Client: My target is the quinol monooxygenase YgiN, from Pseudomonadota. The site spans a helical surface and a neighbouring strand, and the binder is an antibody Fv.

Target sequence: MTIPLVAIFVAKPGAEEKLETLFRGAIATTLKEEGCISYQLNRDLDQPRRFVWTEEWESRELLDKHIAAPHITALLTEIPDLVESAEVIPLGKIDGGAA

Starting design: VH: QITLKESGPTLVKPTQTLTLTCTFSGFSHNYYFELISWIRQPPGKALEWLALIFPYGNTKNNPSLKSRLTVTKDTSKNQVVLTMTNMDPVDTATYYCARISLLTRKMYWGQGTLVTVSS VL: DIQMTQSPSSLSTSVGDRVTITCRASQGIKRSLAWYQQKPGKAPKLLIYEISKLESGVASRFSGSGSGTDFTFTISSLQPEDVATYFCQQQKGLTLTFGQGTKLEIK

Folding the sequences together gives this model.
């Protein structure tokens, strides 16, 4: 069963552009990783400092390998200066979705 | 409440390998952003950072001790293990584990364990 | 490696006095500066994080300020229970260094 994931980041005031630039830098490498089904960066339409990742991974093992990847670890060292709050939510599918 | 507890031997002989375990509880839903770090304090001296470990096993070690230190994590047991080789009397210190939030940079410290290195 | 130079190394003053302790970083550390209190035989207790933010449950007589490389810790009115050693700590790039400590005593 594939693993959907939502990751929510709220930028510190004034850090929105720097955070988006940082996040964009992770996309190409992540899309090439084994097990990456989707890796989408989104901005909350009503909360301009909130960014939401919507992701899907082939397995929990491959998701965990992604989180430990060098480009993600490097990104995590930048987070304290740019991010006010964050939450990473791995999910299990219940029902719905298009075939 | 976040808690951490160090465990392991309190006396080791010179040249022996020290193994310390940090057991933590009070799990945060933001554990992806929680680091565990080892710090020591020789009696009457300043604190010295030893190493840290990221949630999924990546580590950073103090360069001055790099070849002597190994840090591993067992997430199923909420444990982090420090191994330090070739112990010497100058390594006598209180050893702490600490939890660092990547989001706030706050540290929460264990009670510490005194390790004495003598023959 | 970022070095933290803390002063003074010791200080003896009276109850009710204002206490000032300084730390200087060898290079800029942004907001990654904290202050700790340590009593004999105890682990360090966090007082202030991100330069000036007071930890929950910490008395309001403790404060911090500064920017860049120069940081100040203040006790507005010294109390008997404040006898301890105080440390600054930085964690830019998640490499940690600590000031050597200031031993605070009441004369």
């Amino acid at each position: 069963m594939t693993i959907p994931l939502v990751a929510i980041f709220v930028a510190k005031p004034g850090a929105e552009e720097k955070l988006e630039t940082l996040f964009r830098g992770a996309i190409a490498t992540t899309l090439k990783e084994e097990g990456c089904i989707s890796y989408q960066l989104n901005r909350d339409l009503d909360q301009p400092r909130r960014f939401v990742w919507t992701e899907e991974w082939e397995s929990r093992e491959l998701l965990d390998k992604h989180i430990a990847a060098p480009h993600i670890t490097a990104l995590l060292t930048e987070i304290p200066d740019l991010v006010e709050s964050a939450e990473v939510i791995p999910l299990g599918k219940i029902d719905g979705g298009a075939a | 409440q976040i808690t951490l507890k160090e465990s392991g031997p309190t006396l080791v002989k010179p040249t022996q390998t020290l193994t310390l375990t940090c057991t933590f509880s009070g799990f945060s839903h933001n554990y992806y952003f929680e680091l565990i770090s080892w710090i020591r304090q020789p009696p009457g001296k300043a604190l010295e950072w030893l190493a840290l470990i990221f949630p999924y096993g990546n580590t950073k070690n103090n360069p001055s001790l790099k070849s002597r230190l190994t840090v591993t994590k067992d997430t199923s047991k909420n444990q982090v293990v420090l191994t330090m080789t070739n112990m010497d009397p100058v390594d006598t210190a209180t050893y702490y584990c600490a939890r660092i939030s990547l989001l706030t940079r706050k540290m929460y410290w264990g009670q510490g364990t005194l390790v004495t290195v003598s023959s | 490696d970022i070095q933290m130079t803390q002063s003074p190394s010791s200080l003896s003053t009276s109850v009710g006095d204002r206490v000032t302790i300084t730390c200087r970083a060898s290079q800029g550390i942004k907001r990654s500066l904290a202050w700790y209190q340590q009593k004999p035989g105890k682990a360090p207790k966090l007082l202030i994080y991100e330069i000036s933010k007071l930890e929950s449950g910490v008395a309001s007589r403790f404060s911090g300020s500064g920017s860049g490389t120069d940081f100040t810790f203040t006790i507005s009115s010294l109390q008997p229970e404040d006898v301890a050693t105080y440390f600054c700590q930085q964690q830019k790039g998640l490499t940690l260094t600590f000031g050597q400590g200031t031993k605070l005593e009441i004369k």

Consultant: The structures and changes in binding discussed here are all computed, and no measurement confirms them. Numbering is sequential along each chain. Binder residues are marked VH or VL, and unmarked residues are the target's.

At the start, VH Y32 and VH F33 cover hydrophobic residues including I67, L76 and V88. VH F54, VH Y56 and VH N58 meet the helical stretch from D64 to T73, while VH R105 and VL K30 form salt bridges with D81.

Client: Is it true that VH F54Y would leave binding unaffected?

Consultant: No, binding is predicted to drop. The ring still rests on T73, but the pose shifts. VH H29 leaves E87, VH N58 loses its hydrogen bond to T73, and D81 loses its bridge with VL K30 while coming near the like-charged VL E50. Those indirect changes probably explain the cost.

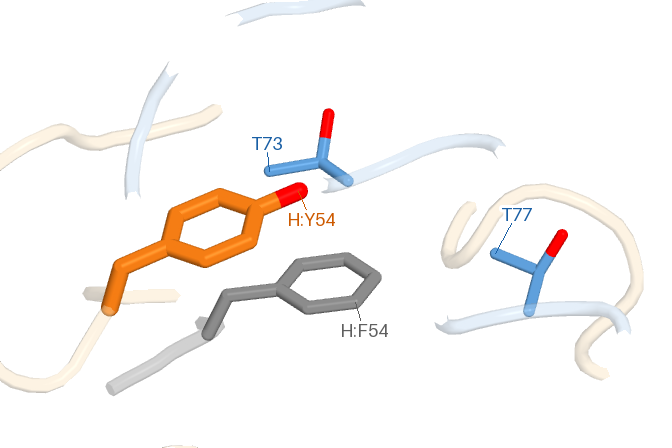
VH F54Y near T73 and T77, with the old side chain gray, the new one orange and target residues blue. Only one of the repeated predictions is pictured each time, with dashes for its possible hydrogen bonds; the text counts only contacts that most of the models share.

Client: So if I introduce VH Y56W and VH N58H, does binding go down?

Consultant: No, predicted binding holds steady, and the starting design stays. Tryptophan keeps the contacts with D64 and I67 and adds A68. Histidine touches A68 but lacks asparagine's hydrogen bonds to that backbone and to T73, and the VL K30 bridge to D81 goes. Extra packing may offset the polar losses.

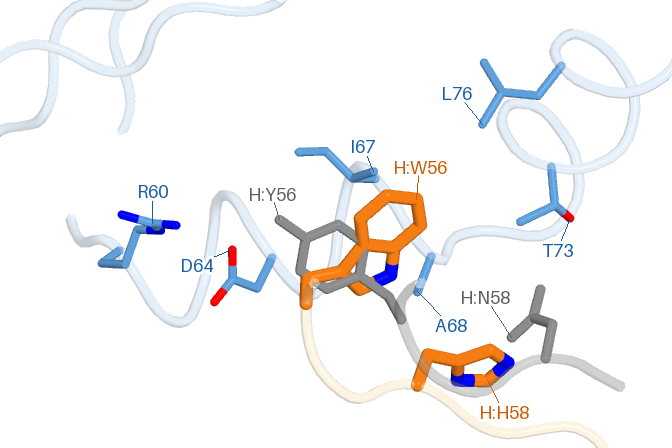
VH Y56W and VH N58H with D64, I67, A68 and T73.

Client: Would VH Y32V with VH F54Y strengthen the grip?

Consultant: No, it weakens the modelled grip. Valine retains I67 and V88 but gives up P90 and tyrosine's hydrogen bond to R60. The binder shifts, moving VH position 54 from T73 to A68 and breaking the links of VH H29 to E87 and VH N58 to T73.

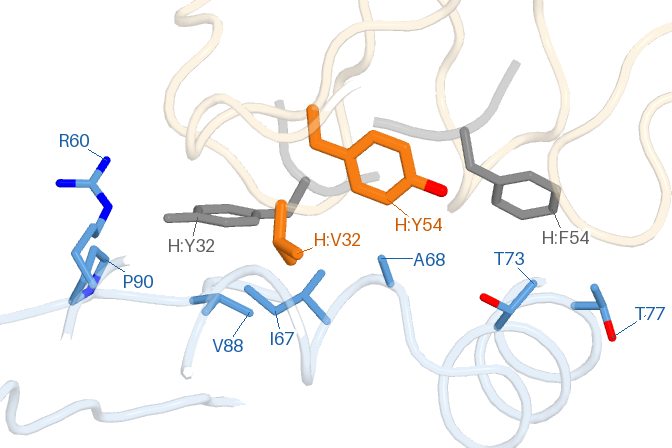
VH Y32V and VH F54Y with R60, I67, A68, T73, V88 and P90.

Client: Would a variant with VH F54Y and VH Y56N be preferred over the best design so far?

Consultant: No, the starting design is predicted to bind better. VH Y56 lies against D64 and I67, whereas asparagine only grazes D64 and A68. The pose moves, VH positions 54 and 58 lose their hold on T73, and VH H29 leaves E87.

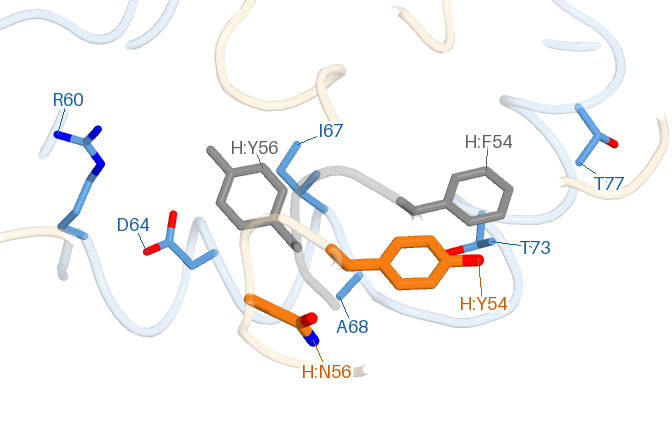
VH F54Y and VH Y56N with D64, I67, A68 and T73.

Client: How does VH Y31H with VH L102I fare?

Consultant: It fares better in the prediction, so both carry forward. Leucine only brushes L76 and P80, while isoleucine, branched nearer the backbone, settles against L76. VL K30 gains a salt bridge with E78. Histidine loses tyrosine's hydrogen bond to R60, and VH N58 loses its bond to T73. A closer hydrophobic fit may help, but neither substitution is isolated.

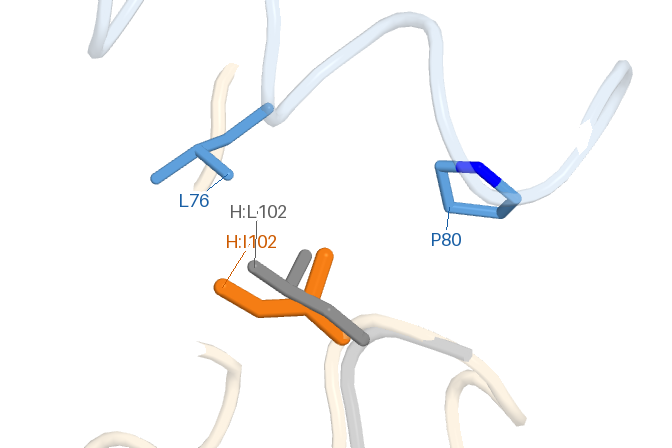
VH L102I beside L76 and P80.

Client: Adding VH Y32A and VH Y56D leaves binding about equal. True or false?

Consultant: False; predicted binding is far worse. No reliable pose emerges, so the new contacts are unknown. Plausibly, removing both rings around I67 strips away packing, while aspartate brings a negative charge toward D64.

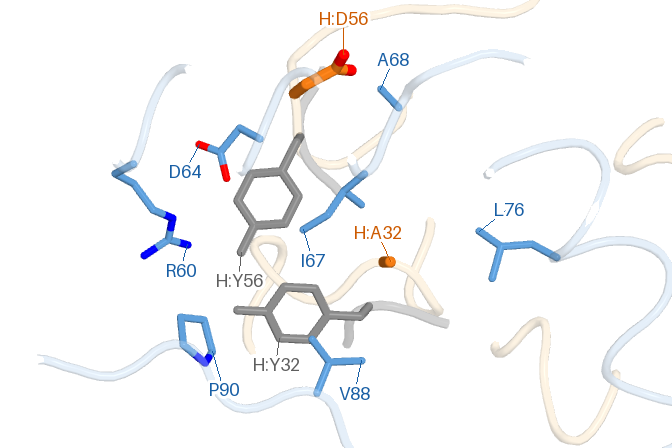
VH Y32A and VH Y56D with D64, I67, V88 and P90.

Client: Would VH Y32I with VL L94T leave binding unaffected?

Consultant: No, binding is expected to fall. Isoleucine keeps I67 and V88 but trades P90 for L76. Threonine only skims T77, where leucine sits firmly. Either smaller side chain could be filling its space less well.

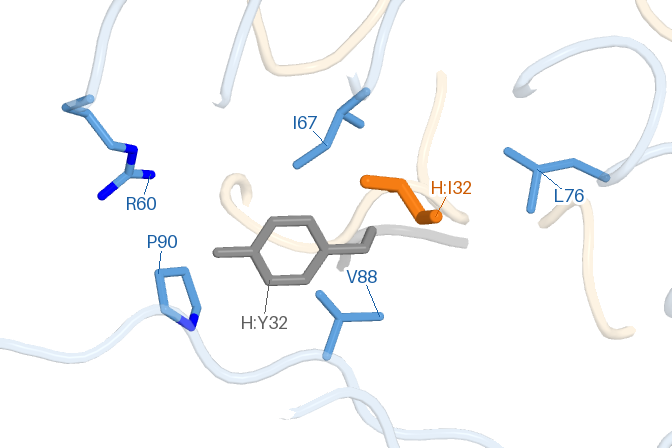
VH Y32I with I67, L76, V88 and P90.

Client: If I introduce VL S32G, does binding go down?

Consultant: No, it holds steady in the model, and the substitution is not kept. Neither serine nor glycine makes lasting contact with the target here.

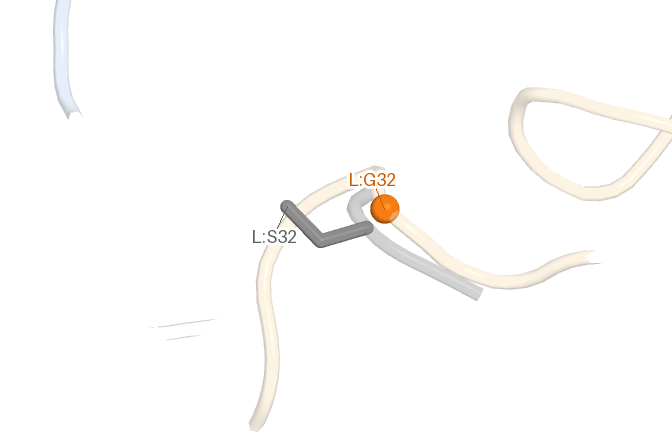
VL S32G, with no target residue close enough to be drawn.

Client: Would VL G93L tighten the grip?

Consultant: No, computed binding stays roughly level, so glycine remains. It has only a glancing contact with T77, and leucine finds no steady partner for its extra bulk.

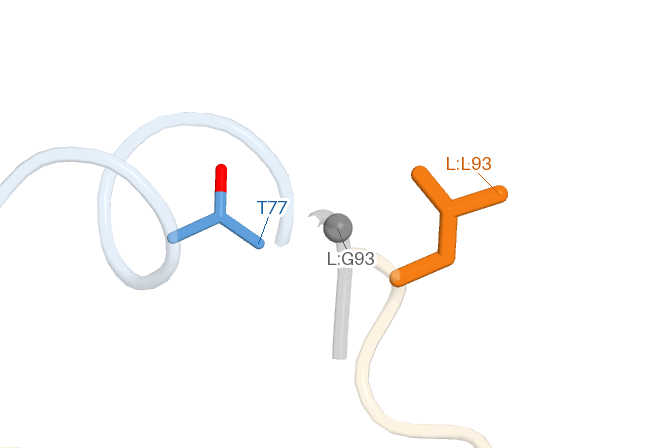
VL G93L near T77.

Client: Would VH F54Y be preferred now, on top of VH Y31H and VH L102I?

Consultant: No; neither version is predicted to bind better, so phenylalanine stays. The new ring leaves T73, and VH Y56 trades D64 for A68 and T73. VH F33 gains E87, but VH N58 loses A68 and VH I102 loses L76. A substitution that hurt the starting design is neutral here, so its surroundings appear to matter.

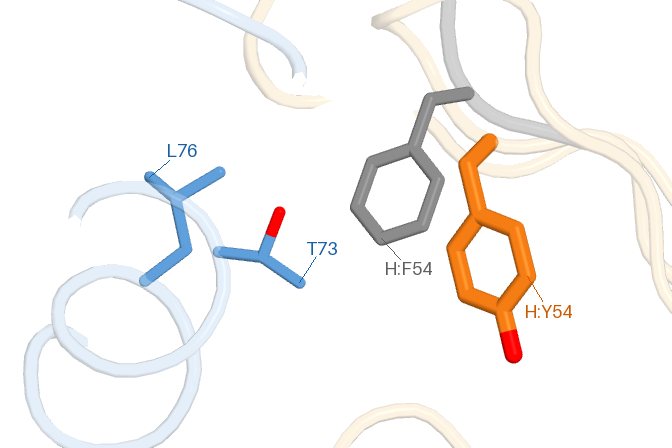
VH F54Y near T73 and L76.

Client: Briefly, how does the variant with VH H29R, VH F54Y and VH Y56A fare?

Consultant: It is predicted to fare better and becomes the best design so far. Alanine touches I67 and A68 in place of D64 and I67, and VH Y54 keeps the contact with T73. Arginine meets E87 more faintly than histidine does. Elsewhere, VH N58 regains its hydrogen bond to T73, VH P55 reaches L76 and VH F33 reaches E87, though VL K30 loses E78. The small alanine may let the loop seat more closely, but the three substitutions cannot be separated.

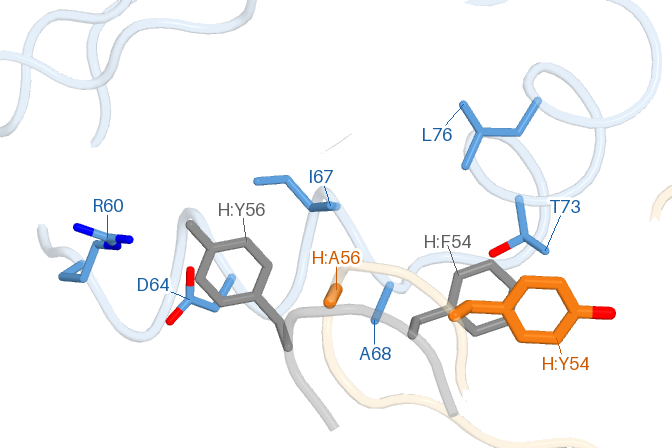
VH F54Y and VH Y56A with D64, I67, A68, T73 and L76.

Client: Claim: a variant with VH Y32F and VH L103D binds about as well as that design. True or false?

Consultant: False; it is predicted to bind far worse, with no dependable pose. Phenylalanine lacks the hydroxyl that bonds to R60, and aspartate puts a charge where leucine covers the nonpolar A86. Burying an unpaired charge is costly, though either change could contribute.

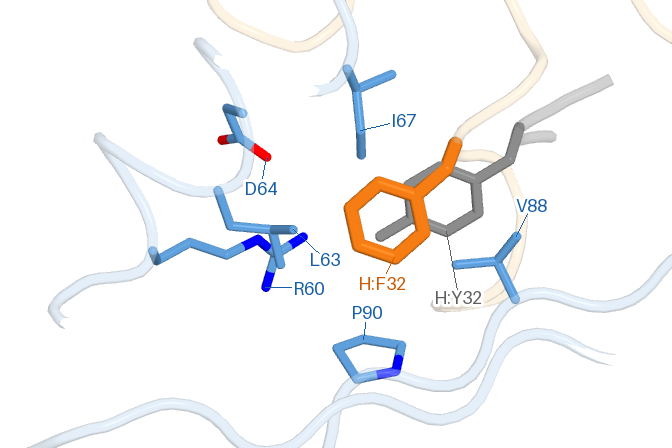
VH Y32F with R60, I67, V88 and P90.

Client: Is it true that VH N58W with VH R105W would make no difference?

Consultant: No, predicted binding drops sharply. VH W58 barely reaches D64, giving up asparagine's contact with A68 and bond to T73. VH W105 still lies on P80 but cannot bridge to D81. Removing arginine's charge from near K12 does not appear to compensate. The pose shifts too, taking VH P55 and VL L94 off L76 and VH I102 off P80. Bulk seems a poor replacement for these polar pairings.

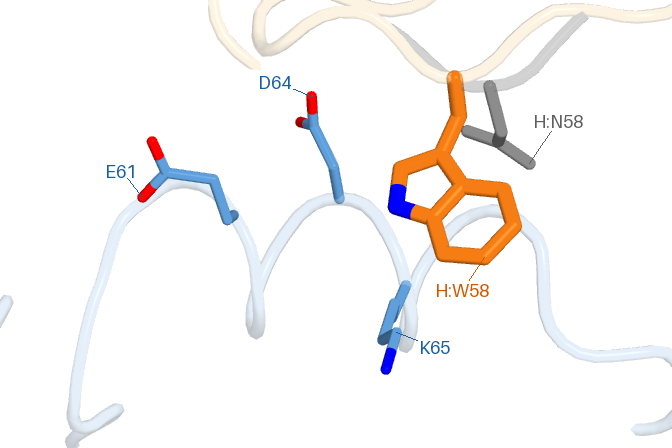
VH N58W near E61, D64 and K65, with the old binder laid onto the new pose.

Client: So if I introduce VL L94F, does binding go down?

Consultant: No, it goes up in the prediction, and the substitution is kept. Phenylalanine touches L76 and T77, as leucine does, and its broader ring may cover them more fully. VH Y54 gains L76 as VH P55 loses it, and VH F33 leaves E87. As the only change, this substitution earns the credit.

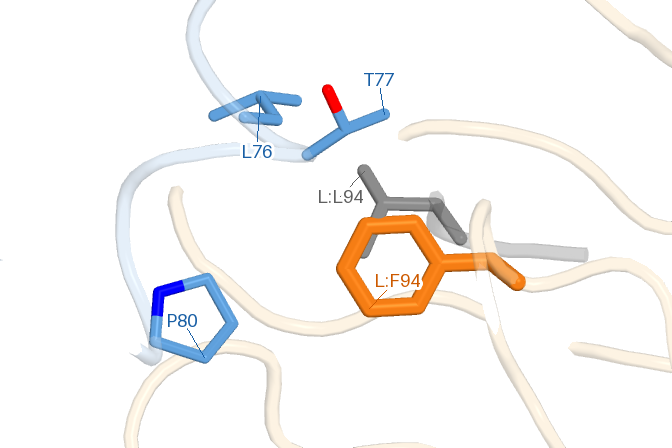
VL L94F with L76, T77 and P80.

Client: Would VH F33L with VH P55Y strengthen the grip?

Consultant: Yes, it strengthens modelled binding, and both carry forward. Leucine keeps A86 and V88 while releasing F9 and L76. Tyrosine just brushes R60, where proline has no steady contact. VH N30 now hydrogen-bonds to the backbone of A86 and V88, and VH Y32 to D64, although VH I102 loses P80 and VL F94 loses L76. Perhaps the smaller leucine lets its loop approach the strand, but replacing proline could also matter.

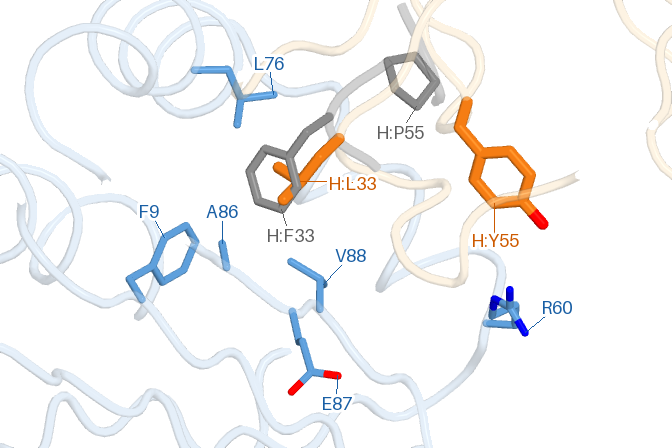
VH F33L and VH P55Y with F9, R60, L76, A86 and V88.

Client: Would VH L103I with VL K30G be preferred over the best design so far?

Consultant: No; the two are predicted to bind about equally, so neither substitution is kept. Isoleucine holds A86 but loses V83, and glycine removes a salt bridge with E78, which VL K30 makes again in the current design. Those contacts seem dispensable here.

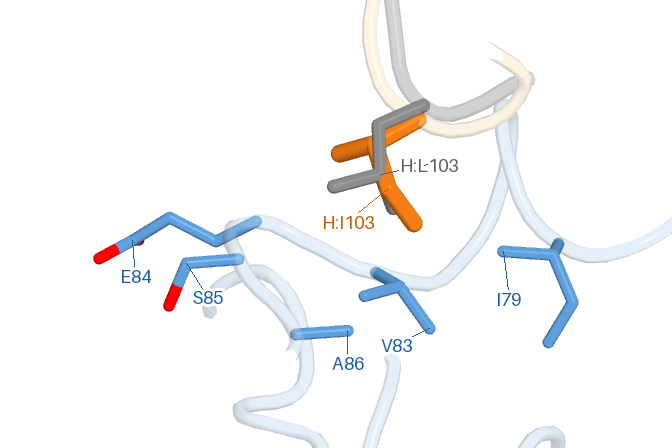
VH L103I with I79, V83 and A86.

Client: How does VH N30D with VH Y32W compare?

Consultant: It fares far worse in the prediction. Aspartate cannot donate hydrogen bonds as asparagine does, and the backbone bonds to A86 and V88 give way to a faint touch on A86. Tryptophan contacts R60, L63, I67, V88 and P90 but loses tyrosine's bonds to R60 and D64. VH Y55 gains a bond to R60, while VH L33 slips off V88. The lost hydrogen bonds are a likely cause, with the blame undivided between the substitutions.

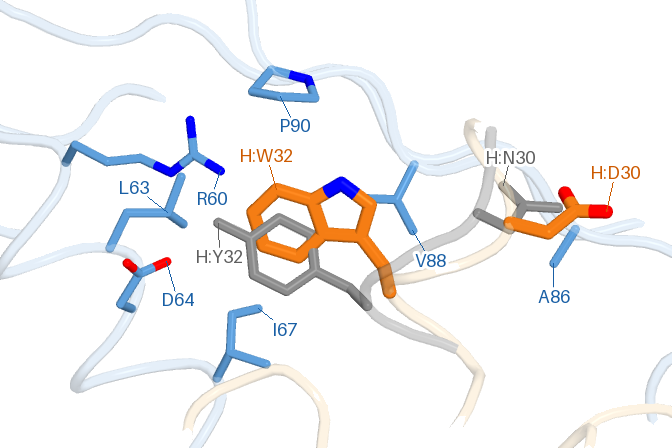
VH N30D and VH Y32W with R60, D64, I67, A86 and V88.

Client: Which design comes out best overall?

Consultant: The one with H29R, Y31H, F33L, F54Y, P55Y, Y56A and L102I in VH, and L94F in VL. It is predicted to bind far better than the start, with a confidently modelled interface.

Final design: VH: QITLKESGPTLVKPTQTLTLTCTFSGFSRNHYLELISWIRQPPGKALEWLALIYYAGNTKNNPSLKSRLTVTKDTSKNQVVLTMTNMDPVDTATYYCARISILTRKMYWGQGTLVTVSS VL: DIQMTQSPSSLSTSVGDRVTITCRASQGIKRSLAWYQQKPGKAPKLLIYEISKLESGVASRFSGSGSGTDFTFTISSLQPEDVATYFCQQQKGFTLTFGQGTKLEIK

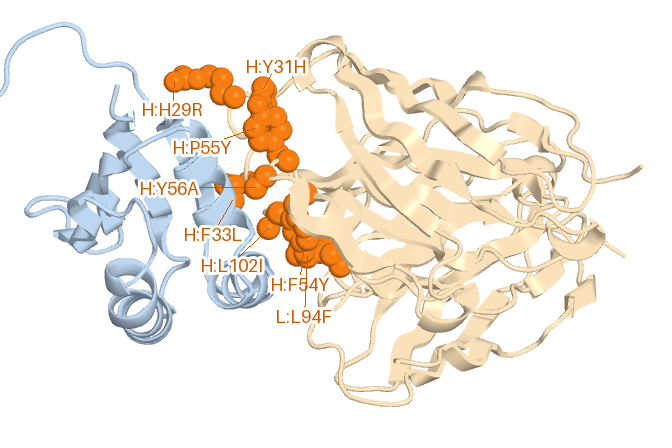
The whole final complex, with the target pale blue, the binder pale orange and side chains that differ from the start as orange spheres.

Client: What does this target want from a binder?

Consultant: The predictions favor hydrophobic packing framed by well-placed hydrogen bonds. VH Y32 supplies both, covering I67, V88 and P90 while bonding to R60 and D64. Every variant replacing it fares worse, though each carries another substitution. Along the strand, they favor a hydrogen-bond donor at VH N30 and nonpolar side chains at VH L33 and VH L103.

On the helical surface, they favor an aromatic ring at VL F94 against T77, VH I102 against L76 and I79, and a small VH A56 alongside VH Y54 and the polar VH N58. Tyrosine at VH position 54 brings no gain alone. In the final model, VH R29, VH R105 and VL K30 pair with the acidic E87, D81 and E78 respectively, though the last pairing looks optional.

The combinations to avoid, by these predictions, replace VH Y32 while adding aspartate at VH position 30, 56 or 103, or exchange both VH N58 and VH R105 for tryptophan.